Interviewer: The target is a hemerythrin-like domain-containing protein from Thiomonas.

Target sequence: MFAVESHPDLLPVAQQSLSRVDLYRPIHKALRLYMFDVLRALGSLDPDDPQELDVIMMRTARLLDQFAAHLAHENAFLHPVIAGLGGEEASVTAREHDEHCRAIAALRERVRDLSTCPARARHAFVSCIYRELALFIADNLRHMQIEEAENNAALWQLLDDEGLHALHAELLAHVKPESLEDILPWMVRALNPLELADLYQGMRVSAPLPNFHAALELARSTLDAASFGKLMRAISLHSQTLAA

Starting minibinder: DGMDSFGDWAEEFLKSDDIEELEEFIEVLKIFRFFLIELYEELKEQLEESGGDDEELEEQLEEVKEEIEEAEELLEEAEEELERVKRRQRRRR

Backbone model:
């Protein structure tokens, strides 16, 4: 159930998000885009084309795996810190995570059922998955706003930016490499030039150079030329400052 | 895959009549080559620290060297095209 009166003025939240370390904004932009892309693909899927069906069901399963991991990481690393303040924000989003885990399980079951259903039932099963994913997206859009406004505010009260970077590093150390590989293209597509430059500058400092270079190749192959140029110039300028 | 689109991406700029677009592409390509060279030097140092006996590092070095050579070939083509465009604009005047 959505609370209508929970639409405060978001400009102050956005301003603070840009002035502090924000552990939700970049990954949430990527996950929003990922969800929208899978929903679009499900909507246009030809249920009588078995190759299309297999590809799009695999993409749906990967999306669900990303969300399951994302929820688990927030529960393991962010919610305990917020709960140390006695904040209700962690309780609300932890309960919503339980609902989302059930929704993920239901969607996974529907995807499995599709693989064994009669051919004549495929259209109805795909339509059902589409509707169920649309509801999941709606619930997650509201959920993400609570995290970005309220859970962030609690973290910002408790930790300075150094503490937030350390928390982020601890969280990232538990993310599986294949999960990072799956999400990075969505980060590249979803982030604006300022955010993308921050991400790549961070990778340049903290990731092994082969991994940084693989990420550069991904940006080159994913972004249009103007956007890639912005990224390259931004990280070149930062590099010149560091080399001095 | 990604490497296929690299050639398509570069080819679009190599057909440009816009001097500023070509100059910007050349700048971006030089920056990209700089990062490839940085990677090459890091891998070379790691191979030396291993005593020169790491087959995976040797393969990675060769792959990066090939990428540097491709970038250098594209740079040479882009700089030649820039000069052709500059000459064309002078003759039209």
């Amino acid at each position: 159930m959505f609370a209508v009166e929970s639409h405060p003025d978001l400009l102050p939240v956005a301003q603070q998000s840009l002035s502090r370390v924000d552990l939700y904004r970049p990954i949430h932009k990527a996950l929003r885009l990922y969800m929208f892309d899978v929903l679009r693909a499900l909507g246009s899927l030809d249920p009588d084309d078995p190759q299309e069906l297999d590809v799009i069901m695999m993409r749906t399963a990967r999306l669900l795996d990303q969300f399951a991991a994302h929820l688990a990481h927030e529960n393991a690393f962010l919610h305990p810190v917020i709960a140390g303040l006695g904040g209700e924000e962690a309780s609300v989003t932890a309960r919503e995570h339980d609902e989302h885990c059930r929704a993920i399980a239901a969607l996974r079951e529907r995807v499995r059922d599709l693989s064994t259903c009669p051919a004549r039932a495929r259209h109805a099963f795909v339509s059902c998955i589409y509707r169920e994913l649309a509801l999941f997206i709606a619930d997650n859009l509201r959920h993400m706003q609570i995290e970005e406004a309220e859970n962030n505010a609690a973290l910002w009260q408790l930790l300075d930016d150094e503490g937030l970077h350390a928390l982020h590093a601890e969280l990232l150390a538990h993310v599986k490499p294949e999960s990072l590989e799956d999400i990075l293209p969505w980060m590249v597509r979803a982030l604006n030039p300022l955010e993308l430059a921050d991400l790549y500058q961070g990778m340049r400092v903290s990731a092994p150079l082969p991994n940084f270079h693989a990420a550069l190749e991904l940006a080159r192959s994913t972004l249009d030329a103007a956007s890639f140029g912005k990224l390259m110039r931004a990280i070149s300028l930062h590099s010149q400052t560091l080399a001095a | 895959d990604g490497m296929d689109s690299f050639g398509d991406w570069a080819e679009e700029f190599l057909k440009s009549d816009d001097i500023e677009e070509l100059e910007e592409f050349i700048e971006v390509l030089k920056i990209f080559r700089f990062f490839l060279i940085e990677l090459y030097e890091e891998l070379k140092e790691q191979l030396e620290e291993s005593g020169g006996d790491d087959e995976e590092l040797e393969e990675q070095l060769e792959e990066v060297k090939e990428e540097i050579e491709e970038a250098e070939e594209l740079l040479e083509e882009a700089e030649e095209e820039l000069e052709r465009v500059k000459r064309r604009q002078r003759r039209r005047r």

Designer: All structures and outcomes here are model predictions, and experiments might show something different.

Interviewer: The first trial edits the binder with V28K, E42M and L43M. V28 rests against target F228, G229 and M232, E42 meets target L209, and L43 grazes target P210. These edits would impair recognition. True?

Designer: True, predicted recognition is severely impaired, and no reliable binding arrangement emerges. Burying lysine's charge in a hydrophobic patch is a plausible cause, though untested alone.

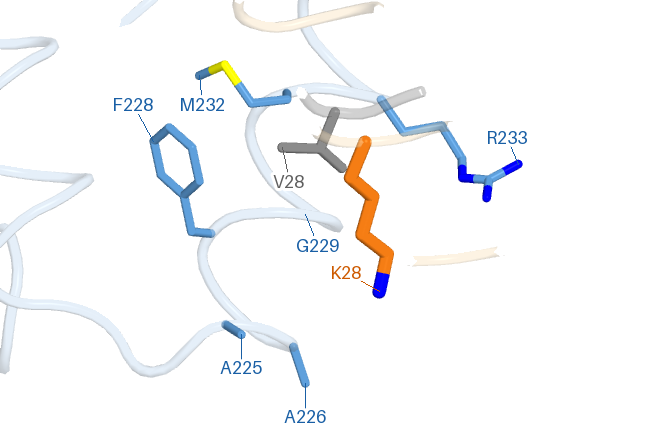
V28K near target F228, G229 and M232, with the old side chain gray, the new one orange and target residues blue. Here and below, any dashes link polar atoms that lie close in one sampled model; a bond that most other predictions lack is treated as absent in the text.

Interviewer: F13 contacts target A225, F32 target F228 and M232, and L39 target L209, P210 and H213. Do F13I, F32W and L39Y do anything to binding?

Designer: Yes, they strengthen predicted binding, and this becomes the parent sequence. I13 loses contact, Y39 keeps leucine's partners, and W32 adds target L216, E217 and R220. The larger ring may help by covering more surface, but the edits share the credit.

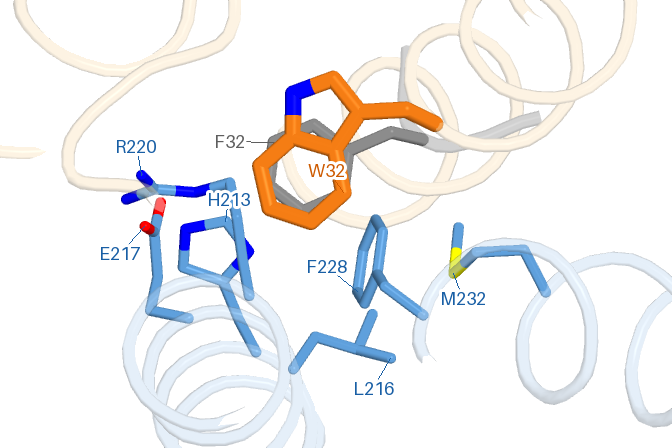
F32W among target L216, E217, R220, F228 and M232.

Interviewer: F6 lies against target R220 and F228, and E24 forms a salt bridge with target R233. Do F6W and E24D improve or worsen binding?

Designer: Neither; the prediction looks neutral, so the parent sequence stays. W6 finds no additional partners, and the shorter D24 gives up the bridge, apparently cheaply.

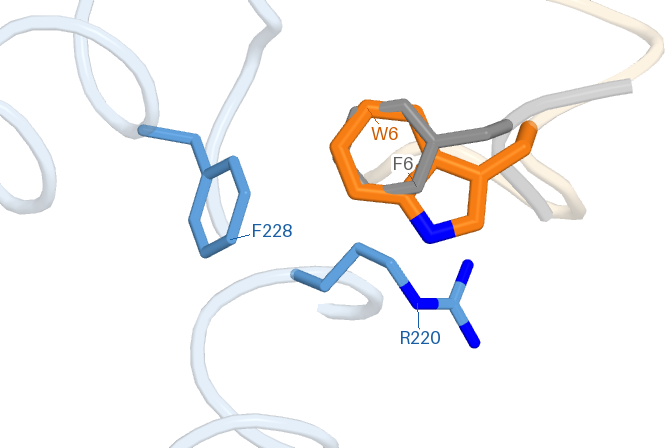
F6W beside target R220 and F228.

Interviewer: F35 nestles among target R204, F212, L216, M232 and I235, while E67 sits near the similarly charged target E217. Could F35I and E67Q cost some grip?

Designer: Yes, the modelled grip loosens. Q67 removes the like charge, but I35 keeps only L216 and M232. Isoleucine probably underfills the ring's space.

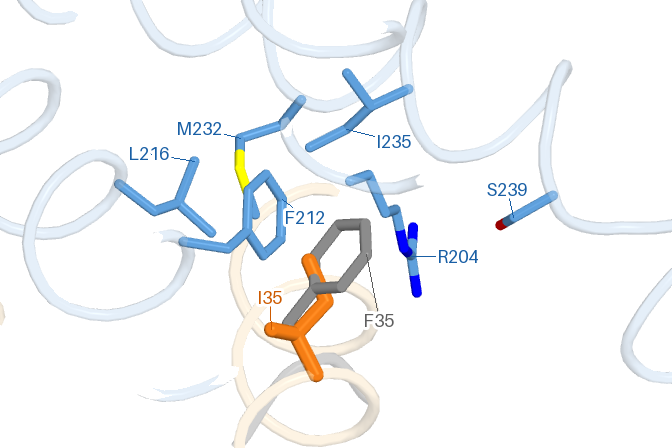
F35I among target R204, F212, L216, M232 and I235.

Interviewer: At those same positions, F35Y and E67R would impair recognition. True?

Designer: True, according to the prediction. Y35 hydrogen-bonds to the backbone of target I235, and R67 pairs with target E217, yet binder W32 loses target E217 and M232. The polar gains may not repay the disturbed packing; neither edit is isolated.

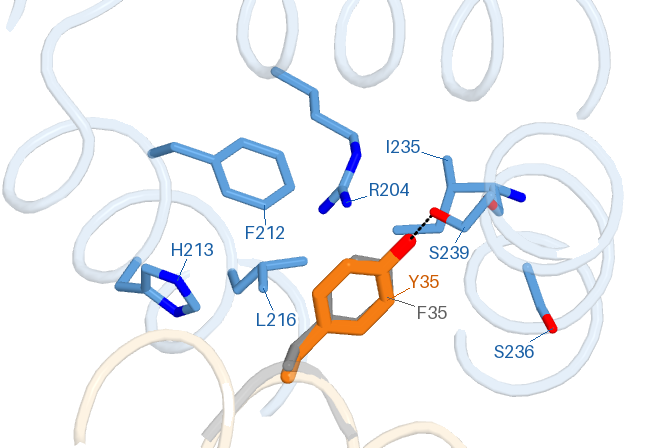
F35Y near target F212, H213, L216 and I235.

Interviewer: S5, in a loop, brushes target R220, and E42 meets target L209. Do S5P and E42Y affect binding at all?

Designer: Yes, computed binding strengthens, and both enter the parent sequence. P5 settles against target R220 and A225, and Y42 covers target L209 and P210. Proline may steady the loop while tyrosine shields hydrophobic surface, outweighing the loop's lost hydrogen bonds to R220.

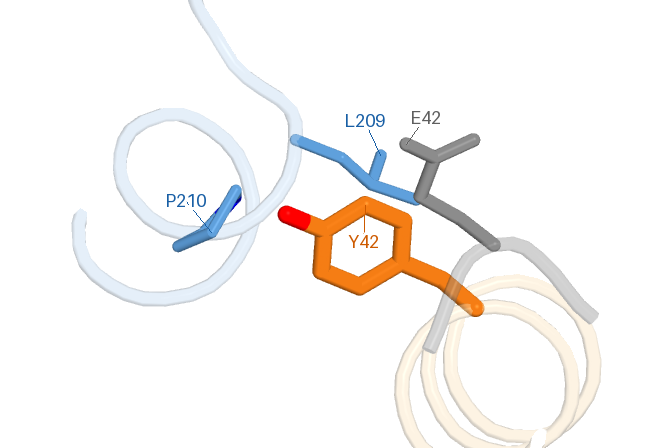
E42Y beside target L209 and P210.

Interviewer: E24 now only skims target R233, as F34 does target R204. Are E24D and F34Y better or worse for binding?

Designer: Neither, in the model. D24 stays marginal, and Y34 reaches target T241, a contact probably too peripheral to matter.

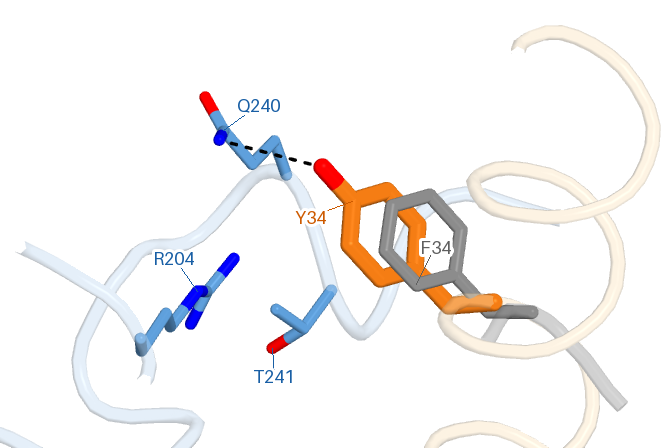
F34Y near target R204, Q240 and T241.

Interviewer: E38 pairs with target R204 and touches target L209; Y39 covers target L209, P210 and H213. Could E38D and Y39T loosen the grip?

Designer: Yes, the predicted loss is large. D38 loses the salt bridge, and T39 retains only H213. Shortening both neighbours likely leaves the L209 and P210 patch poorly covered.

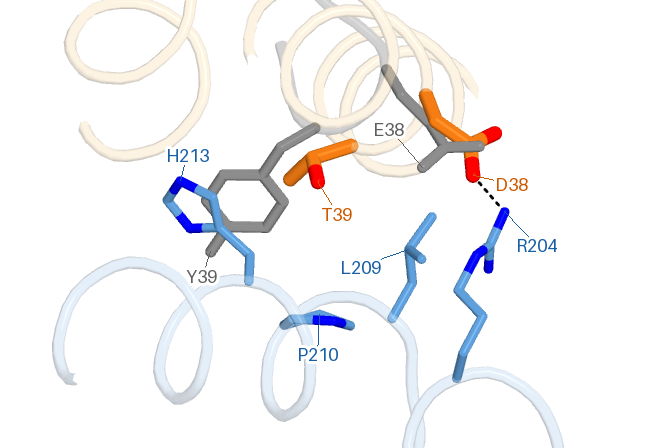
Y39T and E38D near target R204, L209, P210 and H213.

Interviewer: Take P5, against target R220 and A225, F35 in its pocket, and E38, paired with target R204. P5W, F35W and E38R would impair recognition. True?

Designer: Not true; predicted recognition holds steady. W5 adds target F228, W35 loses target M232 and I235, and R38 gives up the bridge. Either gains offset losses or that bridge is dispensable.

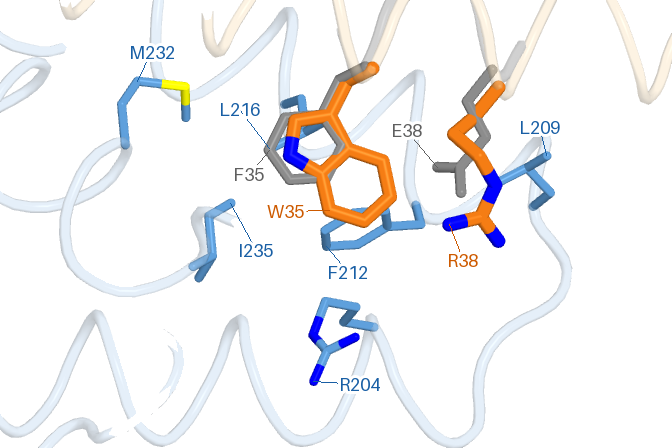
F35W and E38R near target R204, L209, F212 and L216.

Interviewer: E11 has no lasting target contact, and E67 still faces target E217. Do E11A and E67K change binding?

Designer: Not really, the prediction is neutral. A11 stays uninvolved, while K67 forms a salt bridge with E217. Water may compete for such a pair, limiting its value.

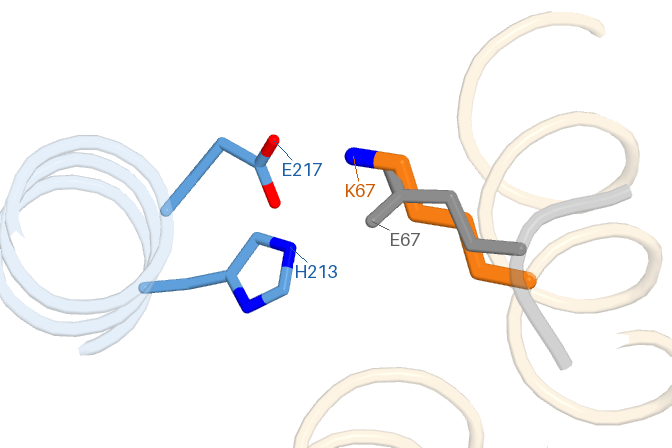
E67K near target H213 and E217.

Interviewer: E27 leans on target R233. Does E27D, again with E67K opposite target E217, improve or worsen binding?

Designer: Neither, as computed. D27 loses contact and K67 bridges to E217 again. Both contacts seem minor, unless their effects cancel.

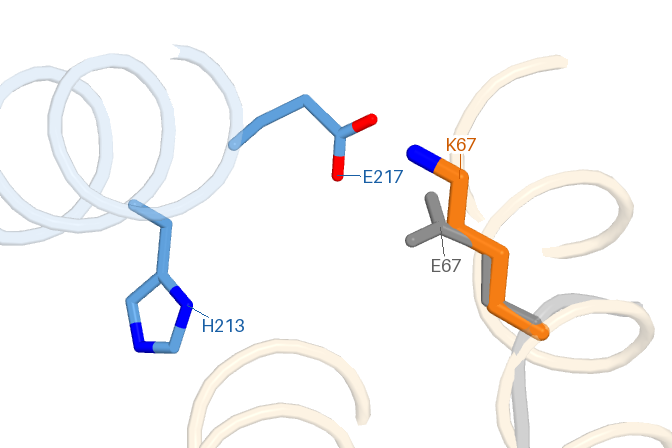
E67K alongside target H213 and E217.

Interviewer: M3 grazes target S221, and Y39 spans target L209, P210 and H213. Could M3V and Y39Q cost grip?

Designer: Yes, the expected grip loosens. V3 makes only glancing contacts, and Q39, like threonine, keeps just H213. That again suggests position 39 needs hydrophobic bulk reaching L209 and P210.

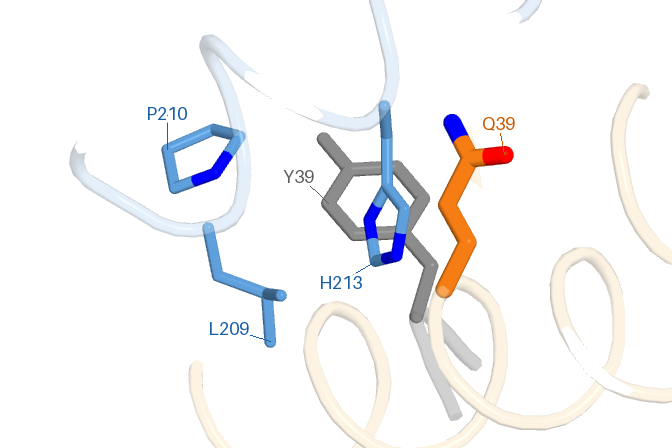
Y39Q near target L209, P210 and H213.

Interviewer: L22 and S50 make no stable target contact, and E67 neighbours target E217. L22I, S50A and E67Q would impair recognition. True?

Designer: Not true; modelled recognition is about the same. I22 and A50 remain uninvolved, and Q67 brushes E217. This points to F35I as the likelier problem when it accompanied E67Q.

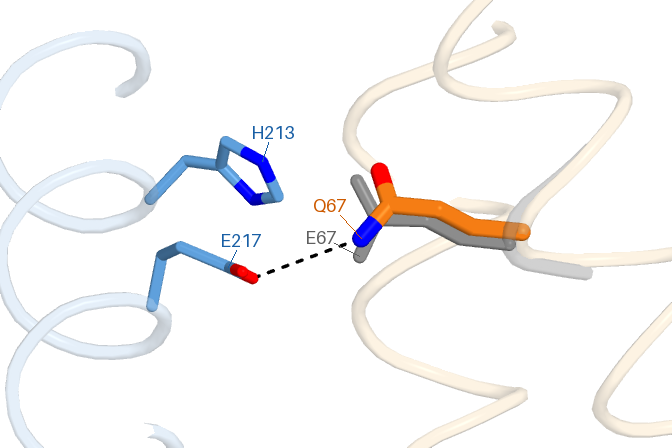
E67Q near target H213 and E217.

Interviewer: W9 now contacts target A225, while Q46 has no regular target partner. Do W9N and Q46K do anything to binding?

Designer: Yes, they strengthen predicted binding and join the parent sequence. N9 still meets A225, K46 stays off the target, and binder P5 gains target F228. Removing tryptophan may give the loop room, but the contacts don't clearly explain the gain.

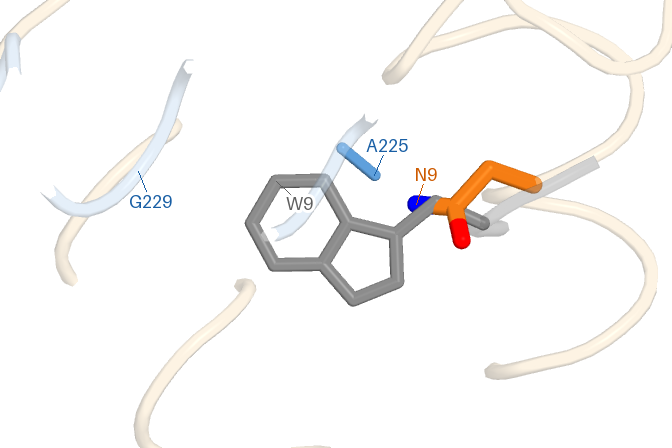
W9N near target A225 and G229.

Interviewer: D4 forms a salt bridge with target R220, E27 touches target R233, and F35 meets target R204, F212, L216 and I235. Do D4G, E27R and F35W help or hurt?

Designer: Neither, by prediction. R27 keeps R233, and W35 adds target L237 and a hydrogen bond to I235's backbone. The bridges from binder positions 4 and 38 disappear, perhaps balancing those gains.

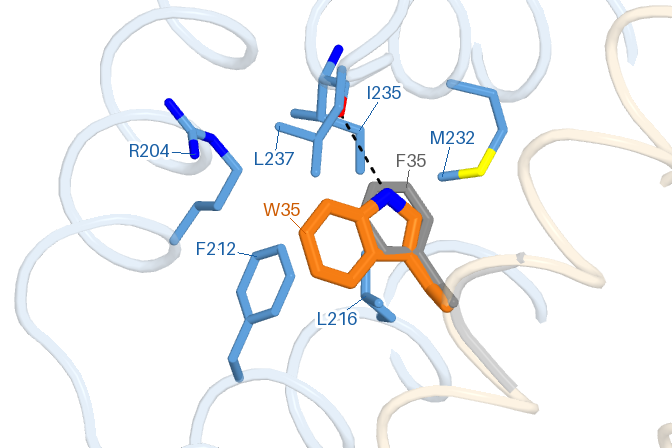
F35W among target F212, L216, I235 and L237.

Interviewer: F6 contacts target R220 and F228, I31 target M232, R233 and S236, and E38 target R204. Could F6Y, I31W and E38W cost grip?

Designer: Yes, the predicted grip loosens drastically, with no dependable placement of the binder. Tryptophan may be too bulky for isoleucine's space, though the other edits could contribute.

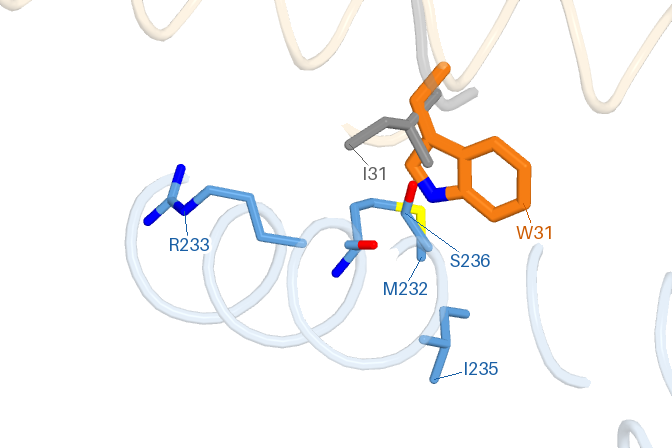
I31W laid onto the earlier design's pose, near target M232, R233 and S236.

Interviewer: M3 skims target L223, and F35 sits among target R204, F212, L216 and I235. M3H and F35Y would impair recognition. True?

Designer: Not true; computed recognition stays level. H3 remains peripheral, while Y35 keeps those partners and hydrogen-bonds to target S239. Tyrosine seems tolerable, so its earlier setback may reflect E67R or the different parent sequence.

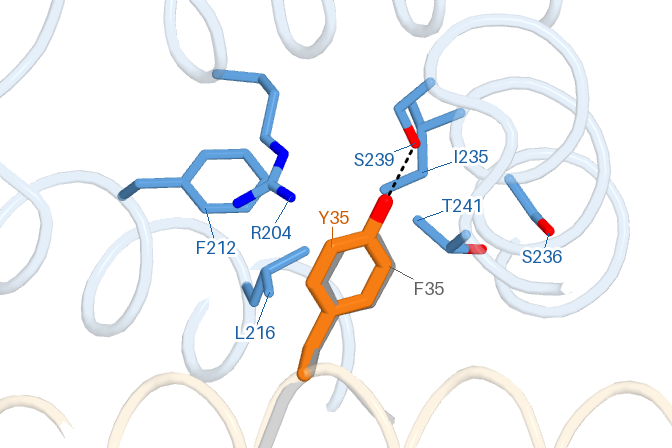
F35Y near target F212, L216, I235 and S239.

Interviewer: D4 pairs with target R220, and I31 lies against target M232, R233 and S236. Do D4E and I31E alter binding?

Designer: Yes, predicted binding weakens greatly, and the binder shifts. E4 loses the bridge, E31 trades R233 and S236 for target H238, and binder P5 loses its contacts. A charge at the closely packed position 31 is the likelier cause, since D4G was tolerated in company.

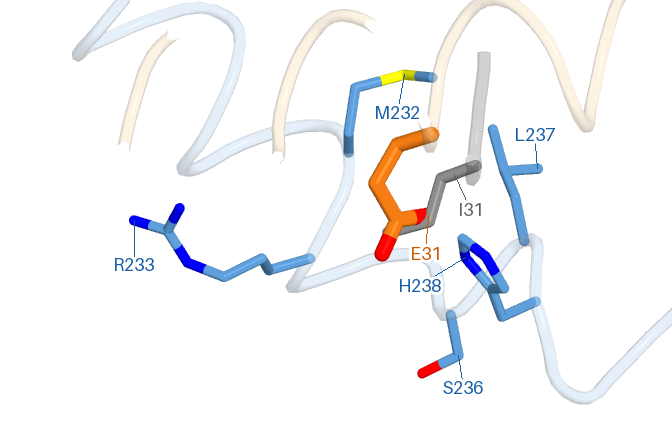
I31E near target M232, R233, S236 and H238.

Interviewer: Which design comes out best, and what does this target want?

Designer: The best carries S5P, W9N, F13I, F32W, L39Y, E42Y and Q46K, and is predicted to bind far better than the start.

Final sequence: DGMDPFGDNAEEILKSDDIEELEEFIEVLKIWRFFLIEYYEYLKEKLEESGGDDEELEEQLEEVKEEIEEAEELLEEAEEELERVKRRQRRRR

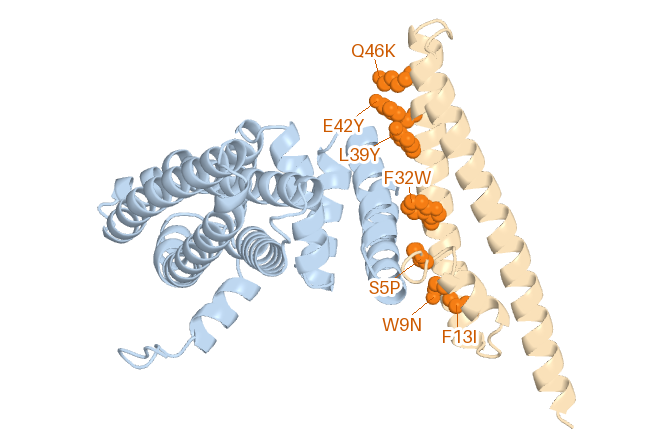
The final complex, target pale blue and binder pale orange, with side chains changed from the start as orange spheres.

Designer: The predictions favor a hydrophobic face on the binder's second helix. Compact V28 and I31 flank target M232, W32 reaches from target L216 to F228, and an aromatic at 35 sits against target F212 and L216. Y39 and Y42 cover target L209 and P210, while loop residues P5 and F6 meet target R220 and F228.

Individual salt bridges appear to matter less, and adding one at binder position 67 brings no predicted gain. Avoid charges at 28 or 31, great bulk at 31, a smaller aliphatic at 35, and threonine or glutamine at 39. These remain inferences, since every trial combines edits.